# Exploring side-chain replacements in a minibinder

The target is a YdhG-like domain-containing protein from Microbulbifer.

Target sequence: MDTSSQSIPTSIPSLLADYLSPLSPQRSERLHKLHNLVTANYPDANLSLKYKMPTYEQGAGWVALASQKQYVSVYTCERAHIQPYLDKHPKTKCGTGCLNFRDNDDIVFEDLKPVLASAFSKK

Starting binder sequence: SKLEELREKLRSLIASGADPFDLLDAAEEFEKENGVSMAKLIEEFREEFEEMFGEGFADNWKQ

Computed backbone of the complex, before any changes:
């Protein structure tokens, strides 16, 4: 039976599916879209859980995703990687090397591409 | 005390703009050396971890 016409996303790794399963529909959707952004641009990155967070590694470069109490986070190893996003969206909540998106914040996925490029260019 | 030494190390890492995993690595090393669990360390240093990772991080760790 071919159900390929369904819009249900079934291509994500079981590791990520398990991470998403207890989350609200909105949180799950946001993290799924972030996952798709990473894998579409860096299909060879290795996905694992590092300190219980989905972490994508390619060479010495990495990005991690997380559902936090008040936001969805994109982690990188240093401030410089997230600066291109902050330059365009200066009111975005952030930690030292991370972007924190509250549930009412828009995520501009196109503007995360330079962040990922910077983070994964680390050798 | 060893806990105060860890607090100063965490604060130094934060001030230098260190990788968020550097804080977790420091806590894991302390756990290995002193037998205090990661969950207890992250709760003890909640302010330091939440500054780096954002509010609520310590609550997520218990899962």
């Amino acid at each position: 039976m071919d159900t390929s016409s369904q819009s249900i996303p079934t291509s994500i790794p079981s590791l990520l599916a398990d991470y998403l399963s207890p989350l609200s529909p909105q949180r799950s959707e946001r993290l799924h879209k972030l996952h798709n952004l990473v894998t579409a641009n860096y299909p060879d990155a290795n996905l694992s859980l590092k300190y219980k967070m989905p972490t994508y590694e390619q060479g010495a470069g990495w990005v991690a995703l997380a559902s936090q109490k008040q936001y969805v986070s994109v982690y990188t190893c240093e401030r410089a990687h997230i600066q291109p996003y902050l330059d365009k969206h200066p009111k975005t909540k952030c930690g030292t090397g991370c972007l924190n998106f509250r549930d009412n914040d828009d995520i501009v996925f196109e503007d995360l591409k330079p962040v990922l490029a910077s983070a994964f260019s680390k050798k | 005390s060893k806990l105060e030494e860890l607090r100063e190390k965490l604060r130094s890492l934060i001030a230098s703009g260190a990788d968020p995993f550097d804080l977790l690595d420091a806590a894991e090393e302390f756990e290995k050396e002193n037998g205090v669990s990661m969950a207890k360390l992250i709760e003890e240093f909640r302010e330091e971890f939440e500054e780096m990772f954002g509010e609520g991080f310590a609550d997520n760790w218990k899962q």

Every structure and effect described here is computed, not measured.

## 1. D22A

The first mutant carries D22A, in helix 2 of the binder, where the aspartate has no lasting contact with the target. Its predicted classification is affinity-neutral, so the starting design remains the current lead.

Alanine makes no lasting contact either. A few interactions shift elsewhere, but this carboxylate appears dispensable.

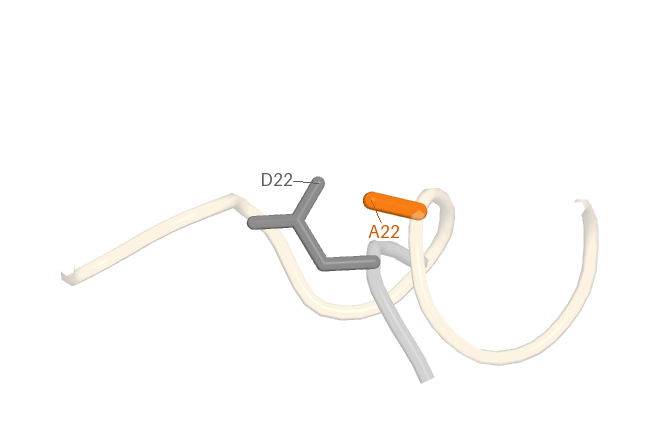
D22A is shown with the old side chain in gray and the new in orange; target residues, blue in close-ups, are too distant to appear. Throughout, dashed lines are the polar contacts of just the one model drawn; only those that persist from model to model count as bonds in the text.

## 2. F57Y

Binder F57, in helix 5, rests against target M53. The binder is modified through F57Y, and its predicted affinity rises. This mutant becomes the current lead.

Y57 lies against target Q68 instead, and its hydroxyl may suit that more polar neighbor. In helix 2, P20 gains contact with target W62, F21 with target T55, and the D25 backbone hydrogen-bonds to target Y51. These gains seem to outweigh the lost links from binder F53 to target Y75 and binder W61 to target Y51.

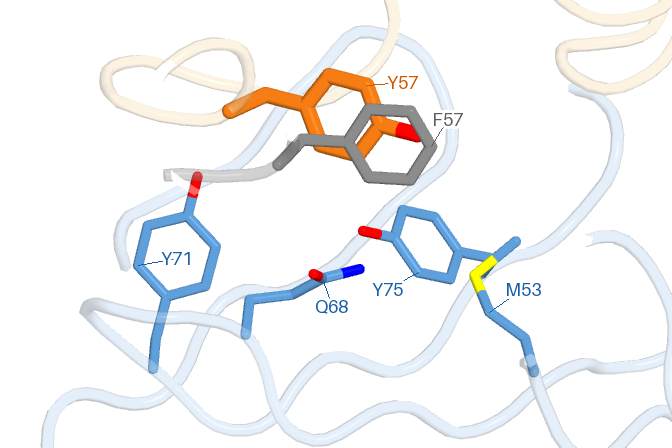
F57Y is shown with target M53, Q68, Y71 and Y75.

## 3. F21M

F21M replaces a helix 2 ring that nestles among target K50, Y51, M53, T55 and W62. According to the prediction, it likely diminishes binding, and F21 stays.

Methionine keeps target Y51, M53 and W62 but loses K50 and T55, while binder P20 slips off W62. A flexible thioether probably covers this patch less fully than a flat ring.

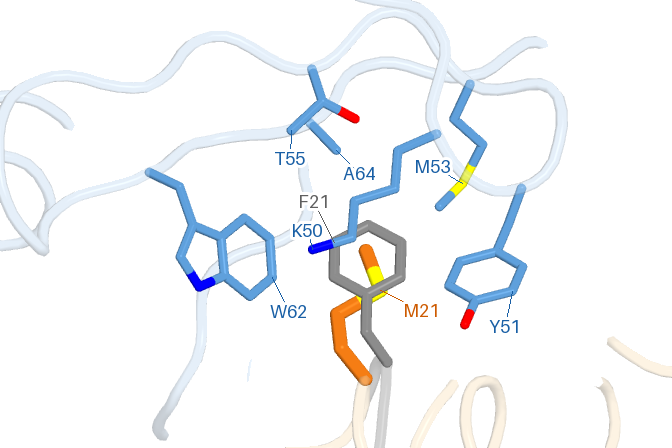
F21M is shown with target K50, Y51, M53, T55, W62 and A64.

## 4. F53M

Binder F53, in helix 4, leans on target Y75 and hydrogen-bonds through its backbone to target N100. The computed effect of F53M on binding is positive, making F53M/F57Y the current lead.

Methionine still meets Y75, although the N100 bond drops out here, as does a contact between binder P20 and target C77. A pliable chain may fit better, but the contacts do not explain the gain.

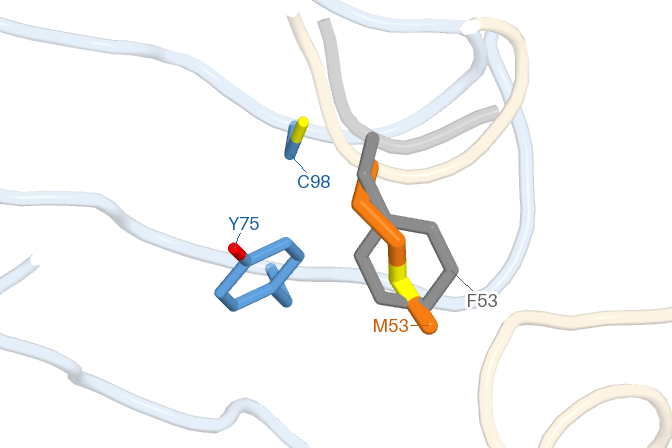
F53M is shown with target Y75 and C98.

## 5. G56F

Binder G56 sits in the loop between helices 4 and 5, just brushing target Q70 and Y71. When you put G56F into the binder, predicted affinity falls sharply, so the current lead stands.

The mutant cannot be placed reliably on the target. The loop may lack room for a bulky ring.

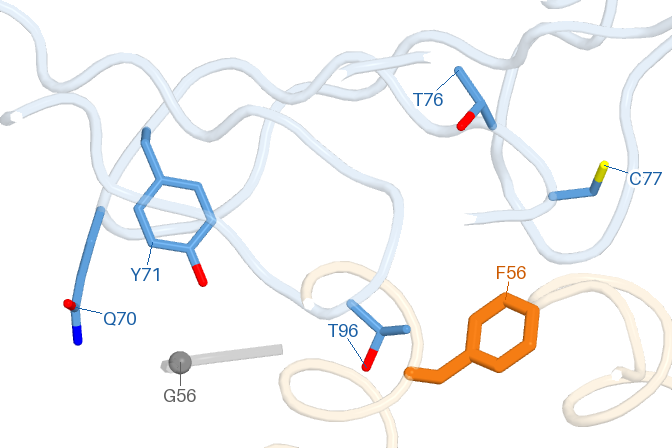
G56F is laid onto the earlier design's pose, with target Q70, Y71, T76, C77 and T96.

## 6. P20D

This mutant carries P20D, at the start of helix 2, where proline sits against target W62. Its predicted classification is strongly affinity-reducing, and P20 is kept.

Aspartate leaves W62 and only grazes target Y75 and T76. A carboxylate, which is costly to remove from water, is probably a poor substitute for proline's nonpolar ring beside tryptophan.

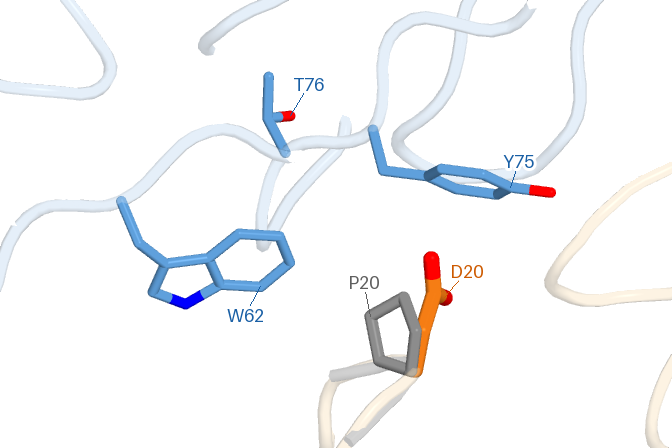
P20D is shown with target W62, Y75 and T76.

## 7. N60R

Binder N60, in helix 5, touches target Q68 and hydrogen-bonds to it and to the backbone of target S67 and K69. With N60R, the binder's modelled affinity falls, and the replacement is dropped.

Arginine lies against target Y19 and K52 instead, while binder M53 and Y57 pick up contacts with target M53. It is probably too long to reproduce asparagine's close-range hydrogen bonds.

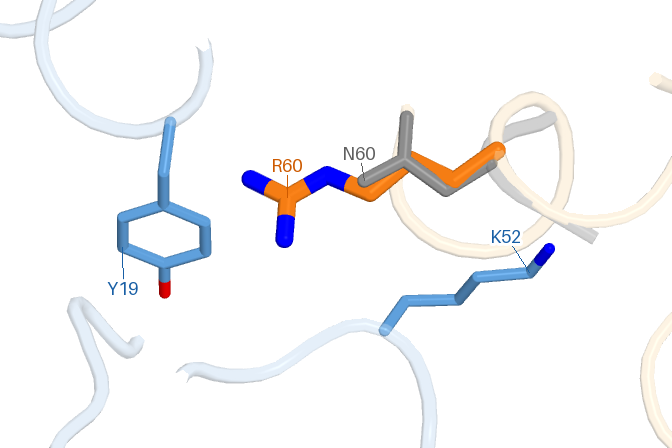
N60R is shown with target Y19 and K52, the old binder laid onto the new pose.

## 8. Y57L

Y57L replaces the helix 5 tyrosine that contacts target Q68. From what the prediction says, it likely diminishes binding greatly, so Y57 remains.

Leucine only skims target Q68 and Y75. Both phenylalanine and tyrosine make firmer contact from here, suggesting that the reach and flat face of a ring matter.

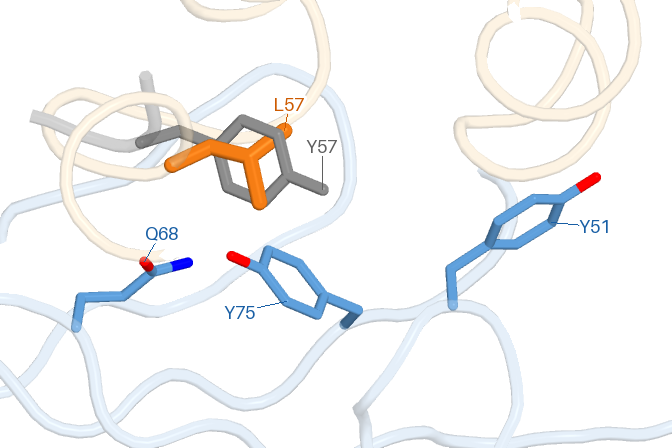
Y57L is shown with target Y51, Q68 and Y75.

## 9. G56M

G56M alters the loop glycine at the edge of target Q70 and Y71. Its predicted effect on binding is strongly negative, and the current lead is unchanged.

No dependable bound arrangement emerges. Since flexible methionine fares like phenylalanine, the trouble may be hydrophobic bulk in general.

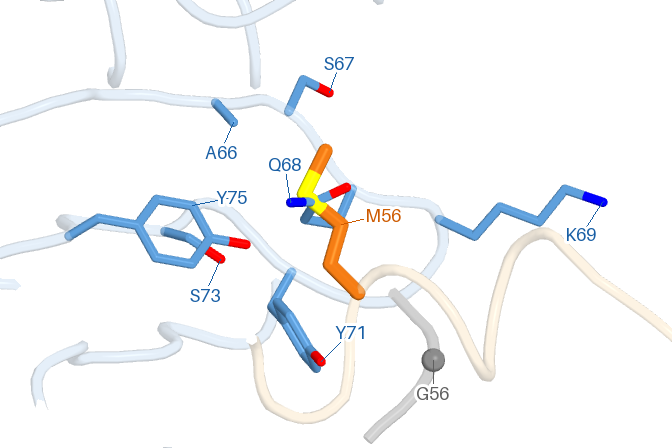
G56M is laid onto the earlier design's pose, with target residues including Q68, K69, Y71 and Y75.

## 10. L24P

Binder L24, in helix 2, presses against target Y51. When you introduce L24P, expected affinity falls steeply, and leucine stays.

The binder's position on the target becomes uncertain. Proline lacks the backbone amide hydrogen needed within a helix, so it probably distorts helix 2 as well as removing leucine's contact.

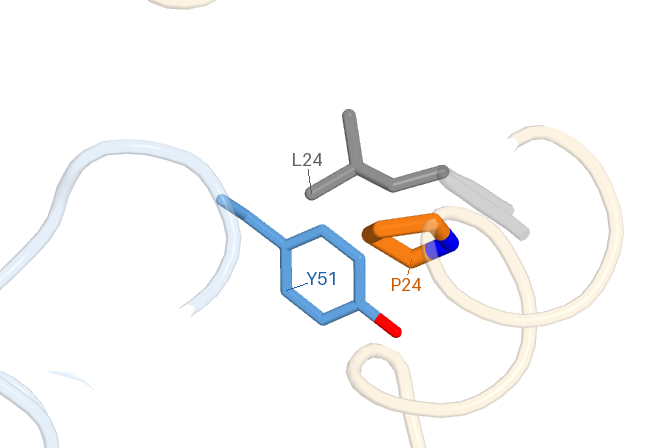
L24P is shown with target Y51.

## 11. F21L

This mutant carries F21L, at the ring touching target K50, Y51, M53, T55 and W62. It is predicted to be affinity-reducing and is set aside.

Leucine holds only target Y51 and W62, and gains elsewhere, including a hydrogen bond from binder D19 to W62, apparently cannot compensate. Together with F21M, this suggests that the patch prefers an aromatic shape over hydrophobicity alone.

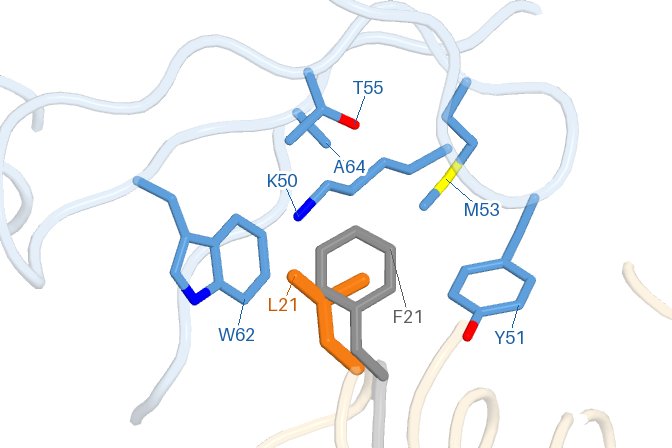
F21L is shown with target K50, Y51, M53, T55, W62 and A64.

## 12. K9R/M52I/G56D

Binder K9, in helix 1, has no lasting target contact; M52, in helix 4, shares a backbone-to-backbone hydrogen bond with target T96; and G56 grazes target Q70 and Y71. The binder is modified through K9R/M52I/G56D, and its predicted affinity rises. All three replacements join F53M/F57Y in the current lead.

The contacts at these positions are unchanged, so they do not explain the gain, and no single replacement can be credited. Position 56 does tolerate a short, charged side chain in this combination.

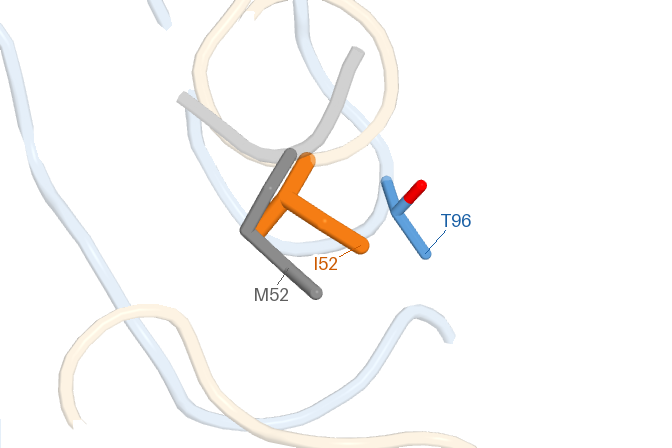
M52I is shown with target T96.

## 13. E47D

E47D shortens a helix 4 glutamate that has no persistent contact with the target. The prediction is that it greatly diminishes binding, so E47 is retained.

Aspartate also makes no lasting contact, leaving the loss unexplained by the interface. It favors helices less than glutamate does, and might unsettle helix 4.

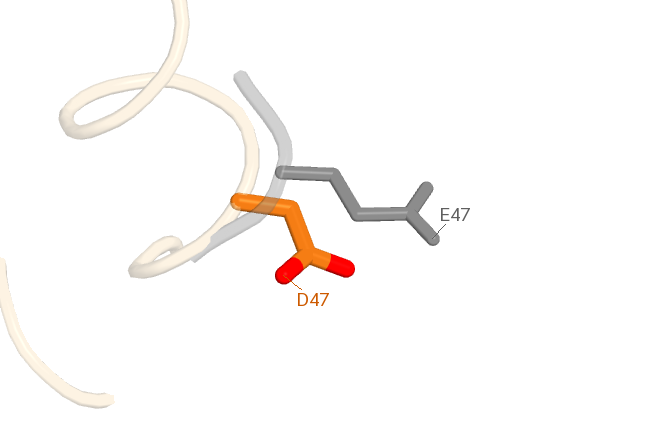
E47D is shown with no target residue near enough to draw.

## 14. D56E

D56E lengthens the loop aspartate that lightly touches target Q70 and Y71. Its modelled effect on binding is negative, and D56 stays.

Glutamate reaches target K69, showing that an added contact need not help. With charge unchanged, length is the likely problem, in keeping with G56F and G56M.

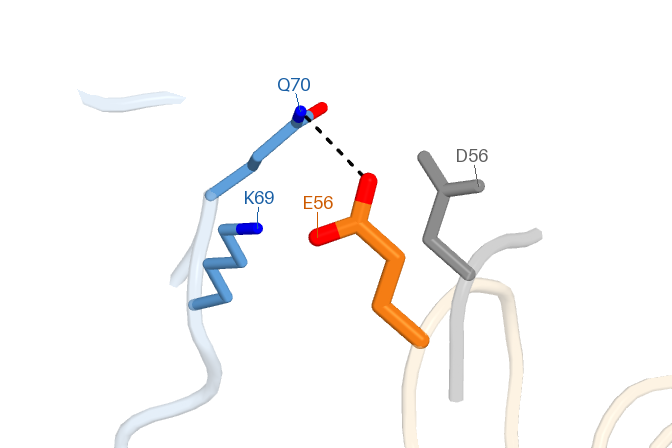
D56E is shown with target K69 and Q70.

## 15. P20L/E28V/N60T

In helix 2, binder P20 meets target W62, and E28 touches and hydrogen-bonds to target Y51. Binder N60 hydrogen-bonds to target Q68 and the K69 backbone. When you put in P20L/E28V/N60T, predicted affinity falls sharply, and none is carried forward.

L20 contacts target W62 and Y75, V28 touches Y51 without the hydrogen bond, and T60 keeps only the bond to Q68. Binder M53 also loses its backbone bond to target N100, which is present in the current lead. The missing hydrogen bonds are a plausible cause, but the replacements cannot be judged separately.

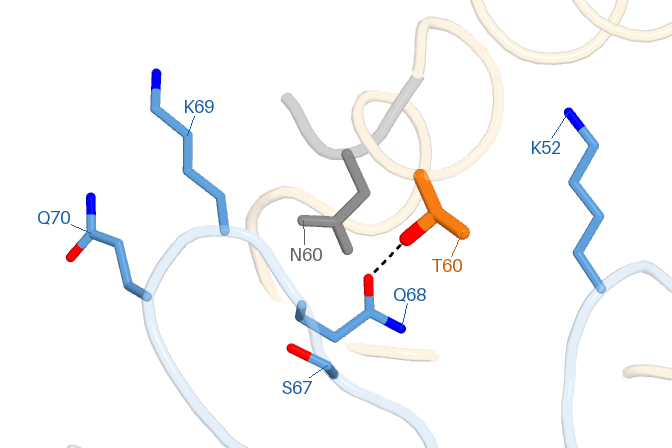
N60T is shown with target K52, S67, Q68, K69 and Q70.

## 16. F21Y/D25G/M53E

This mutant carries F21Y/D25G/M53E. Binder F21 covers the patch around target Y51 and W62, D25 in helix 2 hydrogen-bonds to Y51, and binder M53 engages target Y75 and N100. The predicted classification is strongly affinity-reducing, so the current lead stands.

No trustworthy placement is found. The added hydroxyl may crowd the patch, glycine may loosen the helix, and glutamate brings charge to a nonpolar contact, but their shares in the loss are unknown.

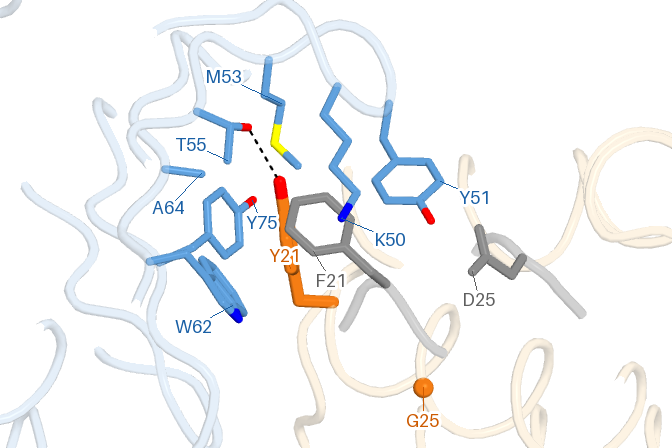
F21Y/D25G is shown with target residues including K50, Y51, M53, T55 and W62.

## The final design and what the target wants

The best design overall is K9R/M52I/F53M/G56D/F57Y. It has a confidently modelled interface and is predicted to bind far better than the starting binder.

Final sequence: SKLEELRERLRSLIASGADPFDLLDAAEEFEKENGVSMAKLIEEFREEFEEIMGEDYADNWKQ

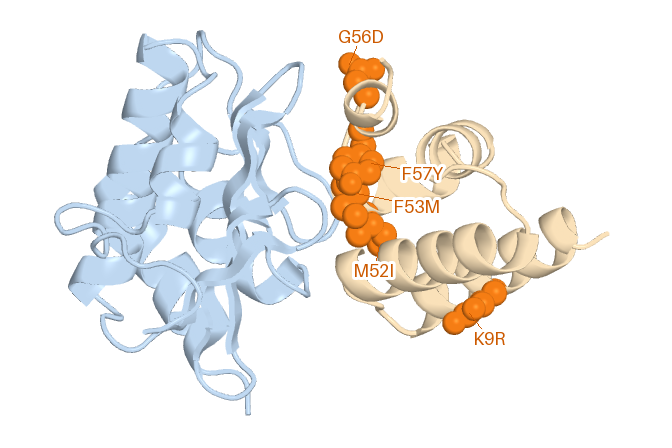
The whole final complex shows the target in pale blue, the binder in pale orange and the side chains that differ from the start as orange spheres.

The predictions favor an intact helix 2 laid across target Y51 and W62. Binder F21 is central and does better than methionine or leucine. Binder D19 and P20 cover W62, while Y51 receives nonpolar contacts from binder L24 and M38 and hydrogen bonds from binder D25 and E28.

Further along, the backbone of binder E51 and I52 pairs with target T96, and binder E55 forms a salt bridge with target K93. The predictions favor methionine at binder position 53 against target Y75, a short residue such as aspartate at 56, and asparagine at 60 for bonding to target Q68 and K69. They also prefer tyrosine at 57 and glutamate at 47, although neither has a steady target contact in the final complex.

In the binder, they argue against aspartate at 20 or 47, proline at 24, long or bulky side chains at 56, leucine at 57 and arginine at 60.